Researcher: The target is assembly factor 3 of the NADH dehydrogenase [ubiquinone] 1 alpha subcomplex, from Micromonas: MGAGGSSVIDTYTERGFVVGGVEHRGSVFLYQDMTLLWKVKDIAEVTQASLTAAHALRPPPDLLIVGCGARIGALPRETAEFFRDGETAVEVLDTPNAVATYNILVQEGRSVAAAMILPRTEG

The starting design is a 93-residue minibinder: GVDIAKLKKVMDDLVTKSARQVEKLNGITISDKDIQEVKDFIRKQVEKYGADHDKLSAATTKAVDTASPKIQKLMKQFLLNLPNTLEDFLANN

Predicted starting complex, target first:
């Protein structure tokens, strides 16, 4: 169980995510009390390489939620295959639903990490 | 080939950048000693593996298991920054 003080996402804006009262510009990667900056701006950029840090998480989370932006998308097949046989399942949701789901699961004490791409705003 | 001296400088800068990101994002301070320890580790990996993302990433991921909590966060941030930095380095060199 990886619950020990997991941070929820307070809100997000067109520029970033607010975690622990701090706004972080761009995409974020979250697990437990750790917030990291993720350089990915679009689901098509999500690769084994861009998610390598997920395999460095200790303890390994049961679930990684990927917020893929404003619209539902899918991980590239090669990337999805990378996670298939590992300890961490991957769920891809549009970012608004990903944030809500992540926060619920954290509050329930579930073992969950998040990799969140900003929902693009058109203006 | 790969200019190892230049790559080491790029990696040093990336470690520092990653530390500053972790400090801001998590409200913590990472000491200069801890930053230097990670720089020294990464420099050794660059000597061994050059600009090979998968080998650098695997070595760093393995090192997380024995690192202090603050260094673990730094190394994880470094891992998230590494693919783009190596891609940019190789494209320009």
């Amino acid at each position: 169980m990886g619950a020990g003080g997991s941070s929820v996402i307070d809100t997000y804006t067109e520029r970033g995510f607010v975690v622990g009262g701090v706004e972080h510009r761009g995409s974020v990667f979250l697990y437990q009390d750790m917030t990291l900056l993720w350089k990915v701006k679009d689901i098509a950029e999500v690769t084994q390489a861009s998610l390598t840090a997920a395999h460095a998480l200790r303890p390994p989370p049961d679930l990684l939620i990927v917020g893929c932006g404003a619209r539902i998308g899918a991980l590239p097949r090669e990337t999805a295959e990378f996670f298939r046989d590992g300890e961490t399942a991957v769920e891809v949701l549009d970012t608004p639903n990903a944030v809500a789901t992540y926060n619920i699961l954290v509050q329930e004490g579930r073992s969950v990490a998040a990799a969140m791409i900003l929902p693009r705003t058109e203006g | 080939g790969v200019d190892i001296a230049k790559l080491k400088k790029v990696m040093d800068d990336l470690v520092t950048k990653s530390a500053r990101q972790v400090e801001k994002l998590n409200g913590i301070t990472i000491s200069d000693k801890d930053i230097q320890e990670v720089k020294d580790f990464i420099r050794k990996q660059v000597e061994k593996y050059g600009a090979d993302h998968d080998k650098l990433s695997a070595a760093t991921t393995k090192a997380v298991d024995t690192a202090s909590p603050k260094i673990q966060k730094l190394m994880k941030q470094f891992l998230l920054n590494l693919p783009n930095t190596l891609e940019d380095f190789l494209a320009n060199n």

Where do they meet?

Modeller: The binder's first helix lies against target strand residues His24 and Thr35 to Leu37. Its third and fourth helices face the target helix around Ala49 to Ala56, and the fourth also reaches the strands. All structures and binding outcomes here are computed, not measured. Each step is compared with the parent sequence, the best design so far.

Researcher: True or false: Leu79→Phe, in the binder's fourth helix, changes predicted binding very little.

Modeller: False; predicted binding deteriorates sharply. Leu79 rests against target Thr52 and Ala53, whereas the variant has no reliable docked arrangement. An aromatic ring may be too bulky against that helix.

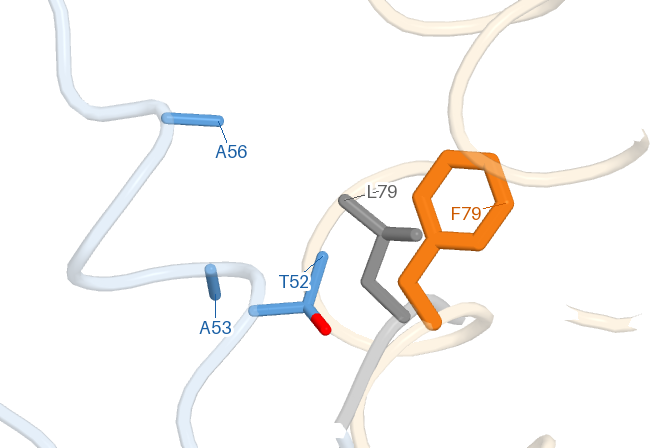
Leu79→Phe beside target Thr52, Ala53 and Ala56, with the old side chain gray, the new one orange and target residues blue. Throughout, dashed lines are the polar contacts of just the one model drawn; the text goes by what most predictions agree on, which may be fewer bonds.

Researcher: Is the binder predicted to be worse after Leu25→Thr in the first helix and Asn84→Tyr in the fourth?

Modeller: No, it is predicted to bind far better, and this becomes the parent sequence. Thr25 keeps leucine's contacts with target His24, Thr35 and Leu37, gives up Leu36, and adds a hydrogen bond to the Thr35 backbone. Tyr84 lies against target Lys39, which asparagine only grazed. Either replacement could account for the gain.

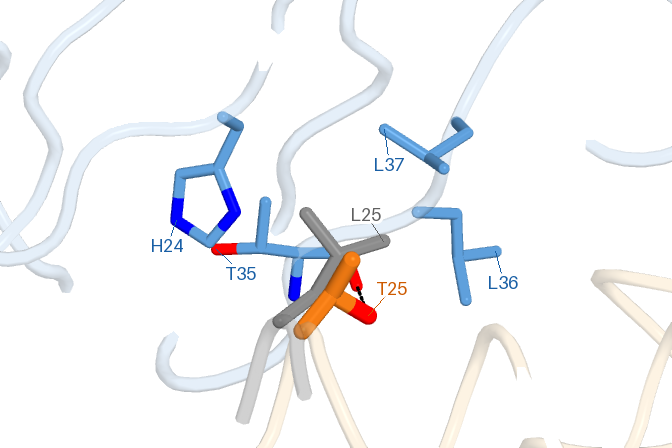
Leu25→Thr with target His24, Thr35, Leu36 and Leu37.

Researcher: Explain what Ser57→Lys in the third helix and Pro83→His in the fourth do to modelled binding.

Modeller: They impair it severely, leaving no trustworthy model of the complex. In the parent sequence, Ser57 just brushes target Thr52 and Pro83 sits against target Ala49. Both new side chains are larger and might crowd that helix, but their effects can't be separated.

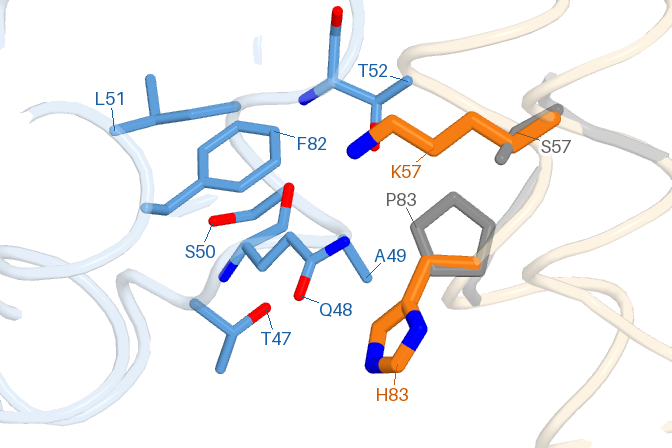
Pro83→His and Ser57→Lys, overlaid on the earlier pose, near target Gln48, Ala49, Ser50 and Thr52.

Researcher: What's Leu80→Gln, in the fourth helix, likely to do to binding?

Modeller: Likely diminish it greatly. Leu80 nestles among target Phe29, Leu36 and Ala53, and with glutamine the binder can't be placed with confidence. A polar amide would shed water there without finding good hydrogen-bond partners, which probably explains the loss.

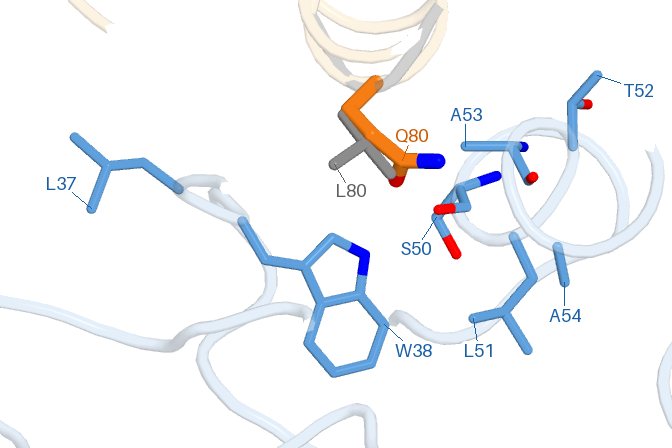
Leu80→Gln, overlaid on the earlier pose, near target Leu37, Trp38, Ser50 and Ala53.

Researcher: Say whether Lys76→Ile with Asp88→Glu, both in the fourth helix, raises predicted binding.

Modeller: It does, and both are carried forward. Ile76 keeps lysine's contacts with target Met34, Ala56 and Leu57 and adds Leu36. A branched hydrocarbon plausibly suits that greasy patch better than a charged side chain. Position 88 has no lasting target contact either way, so isoleucine is the likelier cause, though it isn't tested alone.

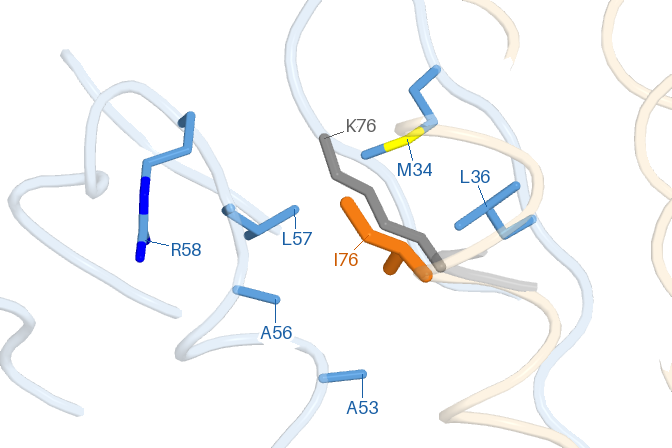
Lys76→Ile among target Met34, Leu36, Ala56 and Leu57.

Researcher: Determine whether the Thr25→Met variant retains, exceeds or falls short of the parent sequence's predicted binding.

Modeller: It falls short in the prediction. Methionine touches the same target residues and Leu36 too, but cannot make threonine's hydrogen bond to the Thr35 backbone. The extra nonpolar contact apparently doesn't repay that loss.

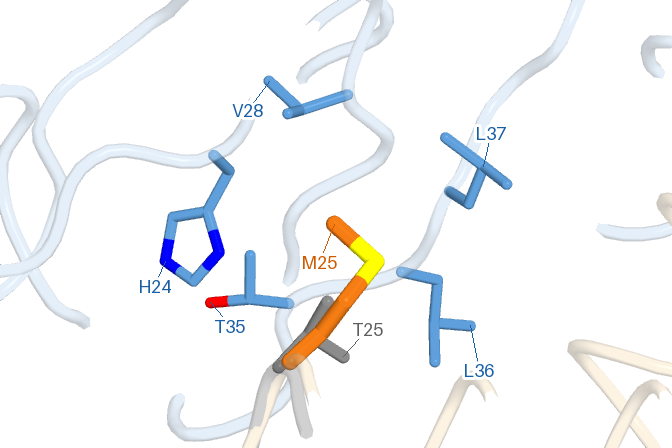
Thr25→Met with target His24, Thr35, Leu36 and Leu37.

Researcher: True or false: on the present parent sequence, Leu79→Phe changes predicted binding very little.

Modeller: False; predicted binding weakens. The ring extends leucine's contact with target Ala53 to Thr52 and Ala56, but binder Ile76 loses target Ala56 and Leu57. The larger residue seems to gain at its neighbour's expense.

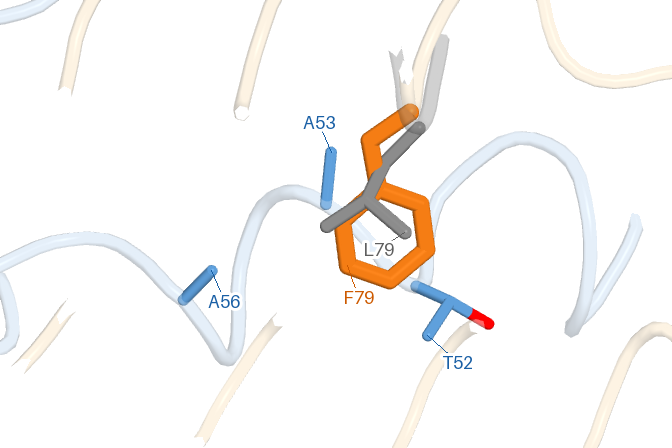
Leu79→Phe against target Thr52, Ala53 and Ala56.

Researcher: Is the binder predicted to be worse after Thr25→Trp together with Leu82→Phe in the fourth helix?

Modeller: No, it is predicted to bind about the same, and the parent sequence stays. Trp25 gives up the Thr35 hydrogen bond but spreads onto target Arg25, Val28 and Leu36, while its backbone bonds to target His24. That breadth may compensate. Leu82 only skims target Lys39, and Phe82 has no consistent contact.

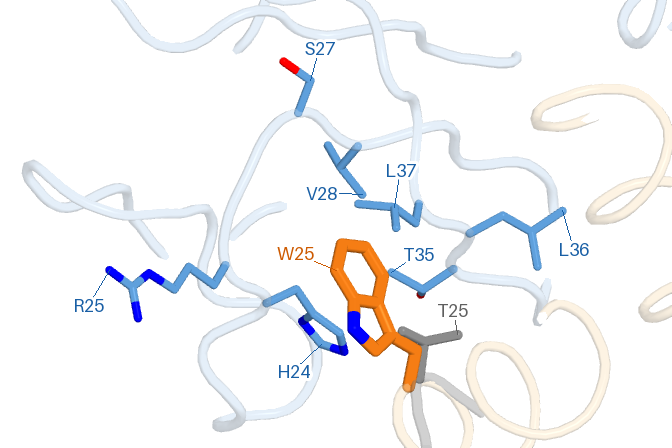
Thr25→Trp across target His24, Arg25, Val28 and Thr35 to Leu37.

Researcher: Explain what Thr25→Val and Gln77→Arg, the latter in the fourth helix, do to modelled binding.

Modeller: They impair it greatly, and no dependable bound structure emerges. In the parent sequence, Thr25 and Gln77 hydrogen-bond to the backbones of target Thr35 and Leu37 respectively. Valine has threonine's shape without its hydroxyl, and arginine is longer than glutamine and charged. Both bonds may be lost, though neither replacement can be singled out.

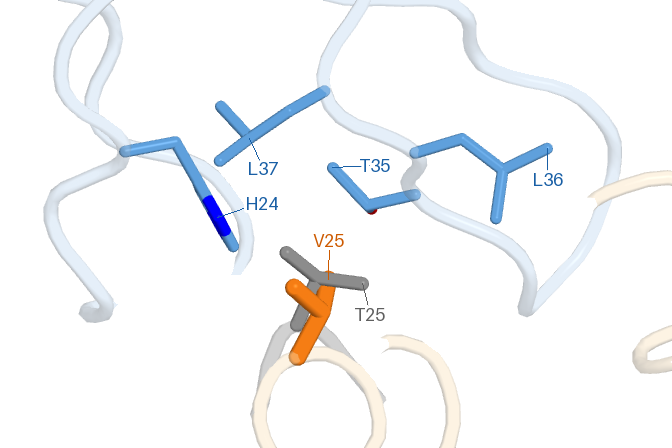
Thr25→Val beside target His24, Thr35, Leu36 and Leu37.

Researcher: What are Leu79→Pro and Leu82→Phe likely to do to binding?

Modeller: Likely reduce it a great deal. Pro79 only grazes target Ala53, where leucine sat snugly, and Phe82 again finds no stable partner. Binder Ile76 loses target Ala56 and Leu57, while binder Asn81 picks up Leu37 and Trp38, suggesting a shifted fourth helix. Proline disrupts helical hydrogen bonding, making it the stronger suspect.

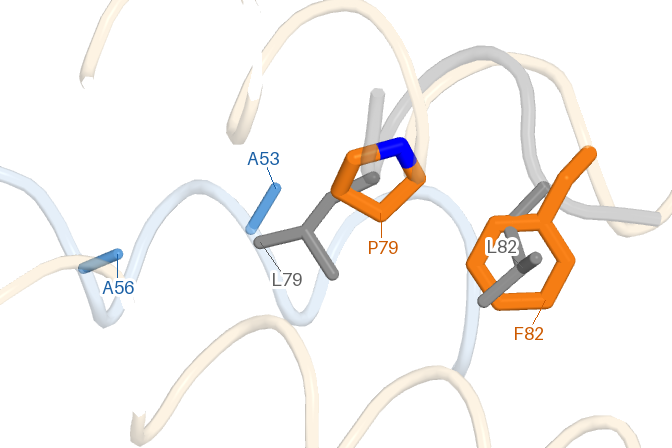
Leu79→Pro and Leu82→Phe, with target Ala53 and Ala56.

Researcher: Say whether Thr25→Asn with the neighbouring Asn26→Gln raises predicted binding.

Modeller: It doesn't; predicted binding drops steeply. Asn25 keeps target His24 and Leu37 but loses Thr35 altogether. Gln26 preserves asparagine's bond to the Thr35 backbone, adds one to the target's Asp33 backbone, and touches Met34. Yet binder Ile76 slips off target Ala56 and Leu57, so the new polar contacts may come with a poorer overall fit.

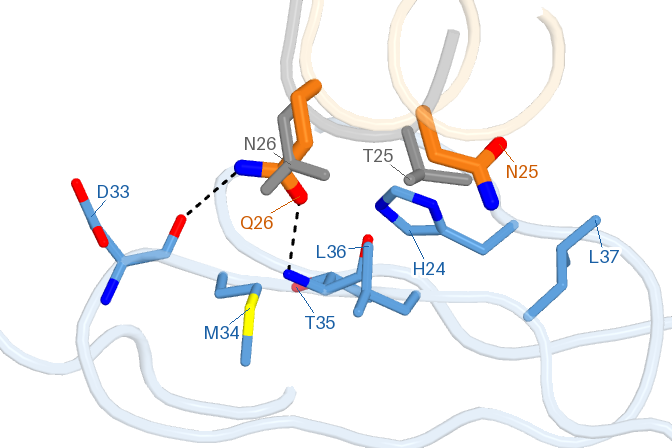
Thr25→Asn and Asn26→Gln along target His24 and Asp33 to Leu37.

Researcher: Determine whether the variant with Gln21→Arg, in the first helix, and Leu80→Ala retains, exceeds or falls short of the parent sequence's predicted binding.

Modeller: It is predicted to fall far short. Arg21 hardly reaches target Leu37, which glutamine lay against. Ala80 loses target Phe29 and Leu36 and only brushes Ala53. Alanine probably leaves the hydrophobic pocket underfilled, although arginine may contribute to the loss.

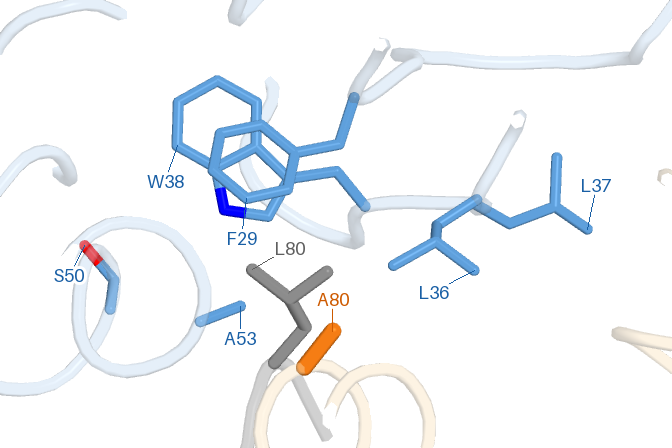
Leu80→Ala near target Phe29, Leu36, Leu37 and Ala53.

Researcher: True or false: Leu80→Asp changes predicted binding very little.

Modeller: False; predicted binding deteriorates. Aspartate leaves target Phe29, Leu36 and Ala53 for Trp38 and Lys39, hydrogen-bonding with the latter. The salt bridge between binder Asp65 and target Arg58 also disappears. The charge seems to avoid the pocket, and its new bonds don't make up for leucine.

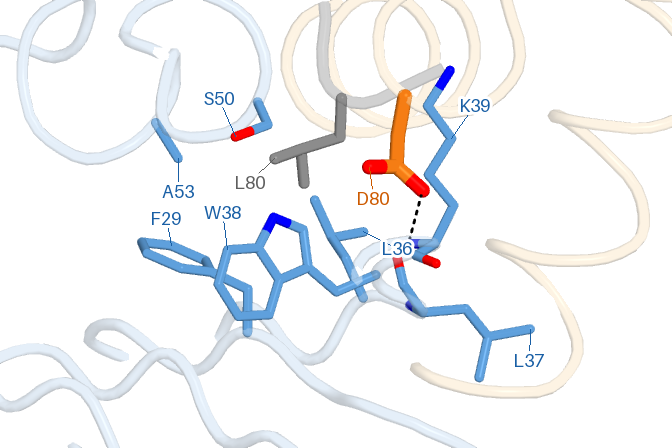
Leu80→Asp with target Phe29, Leu36, Trp38, Lys39 and Ala53.

Researcher: Is the binder predicted to be worse after Tyr84→Phe?

Modeller: No, it is predicted to bind better, and Phe84 joins the parent sequence. Tyrosine by this stage rests on target Ala49, whereas phenylalanine settles against target Lys39, Val40 and Ser50. Binder His53 also gains target Thr52. Without the hydroxyl, the ring can presumably tuck in more closely.

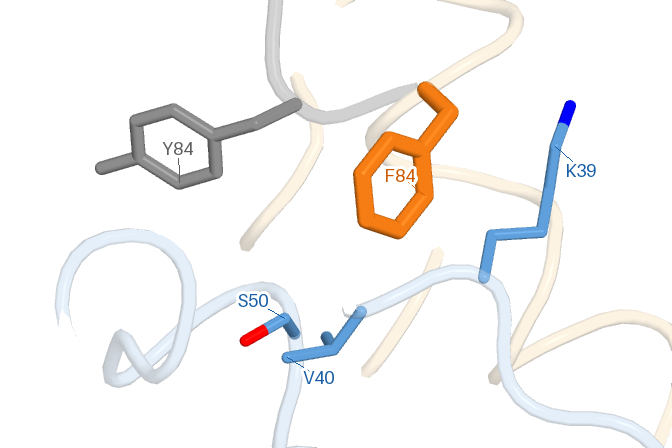
Tyr84→Phe, with the old binder overlaid on the new pose, beside target Lys39, Val40 and Ser50.

Researcher: Explain what Lys17→Glu, in the first helix, does to modelled binding.

Modeller: It impairs modelled binding. Lys17 sits near the like charge of target Lys39, and glutamate turns that into a salt bridge. However, binder Phe84 loses target Lys39 and Val40, and binder Pro83 loses target Ala49. The bridge may draw Lys39 away from the ring, trading useful packing for an exposed ion pair.

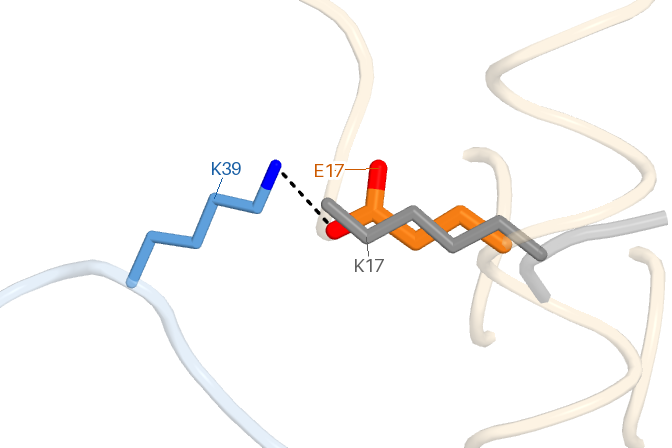
Lys17→Glu next to target Lys39.

Researcher: What's Lys24→Gly, also in the binder's first helix, likely to do to binding?

Modeller: Likely diminish it. Neither residue holds a contact with the target, so there is no direct explanation. Glycine may loosen the helix just before Thr25. Farther away, binder His53, Pro83 and Phe84 lose target Thr52, Ala49 and Lys39 respectively.

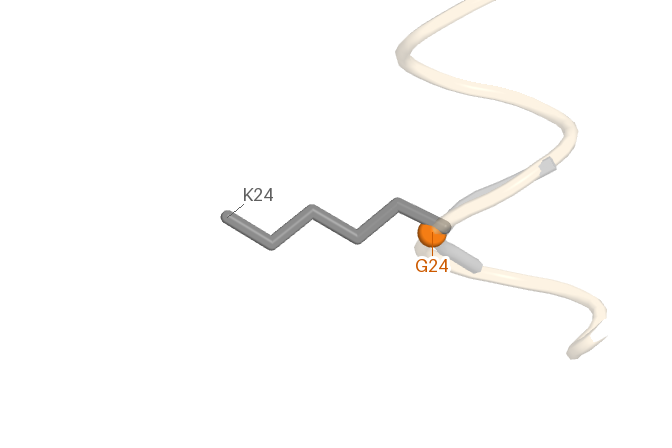
Lys24→Gly, with no target residue close enough to be drawn.

Researcher: Say whether Tyr49→Phe, in the binder's second helix, raises predicted binding.

Modeller: It doesn't; predicted binding is essentially flat, and the parent sequence stays. Neither ring engages the target steadily, so the hydroxyl appears to matter little here.

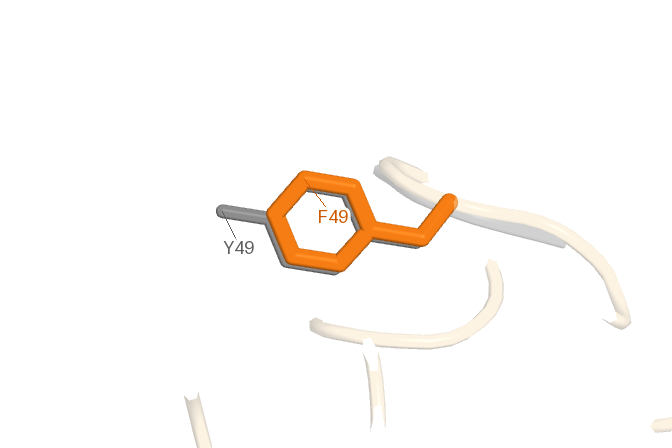
Tyr49→Phe, with no target residue near enough to show.

Researcher: Determine whether the variant with Thr25→Ser and Phe84→Asn retains, exceeds or falls short of the parent sequence's predicted binding.

Modeller: It falls well short, by a large predicted margin. Serine keeps the hydrogen bond to the target's Thr35 backbone but loses threonine's packing against His24, Thr35 and Leu37. Asn84 merely brushes target Lys39 and gives up Val40 and Ser50. Both remove nonpolar surface, and either could drive the decline.

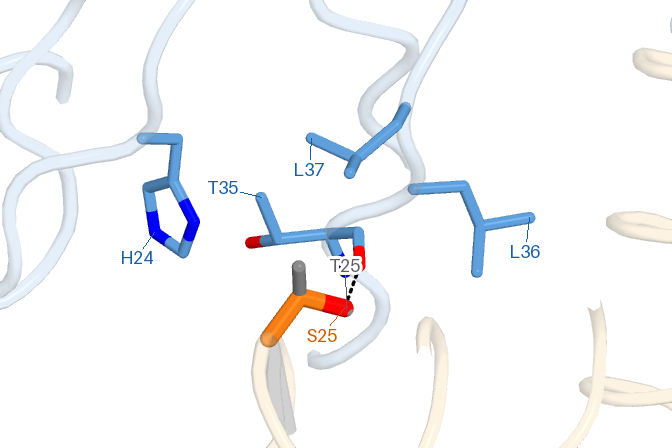
Thr25→Ser with target His24, Thr35, Leu36 and Leu37.

Researcher: Which design comes out best overall?

Modeller: The one carrying Leu25→Thr, Lys76→Ile, Asn84→Phe (by way of tyrosine) and Asp88→Glu. It has a confidently modelled interface and is predicted to bind far better than the start: GVDIAKLKKVMDDLVTKSARQVEKTNGITISDKDIQEVKDFIRKQVEKYGADHDKLSAATTKAVDTASPKIQKLMIQFLLNLPFTLEEFLANN

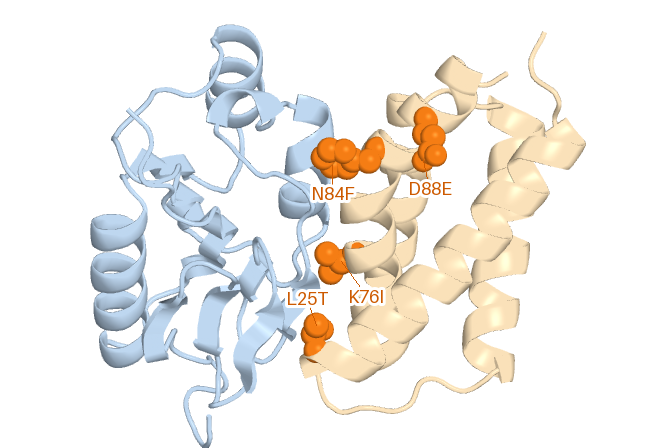
The whole final complex, target pale blue and binder pale orange, with side chains that differ from the start as orange spheres.

Researcher: So what does this target want from a binder?

Modeller: The predictions favor a hydrophobic face on the fourth helix. Leu80 fills the pocket of target Phe29, Leu36, Trp38 and Ala53, and Ile76 covers target Met34, Leu36, Ala56 and Leu57. Position 79 prefers leucine to phenylalanine, and 84 prefers phenylalanine to tyrosine.

Along the target strand, they favor threonine at binder position 25, which combines packing with a hydrogen bond to the backbone, though tryptophan may be tolerated. Binder Asn26 and Gln77 also bond to that backbone, while binder Asp65 and Lys73 form salt bridges with target Arg58 and Asp33.

They disfavor polar or charged residues at 80, glycine at 24 and, less certainly because these come in paired replacements, proline at 79 and small residues at 80 or 84. Even an inviting salt bridge, like Glu17's, is disfavored when hydrophobic packing is lost along with it.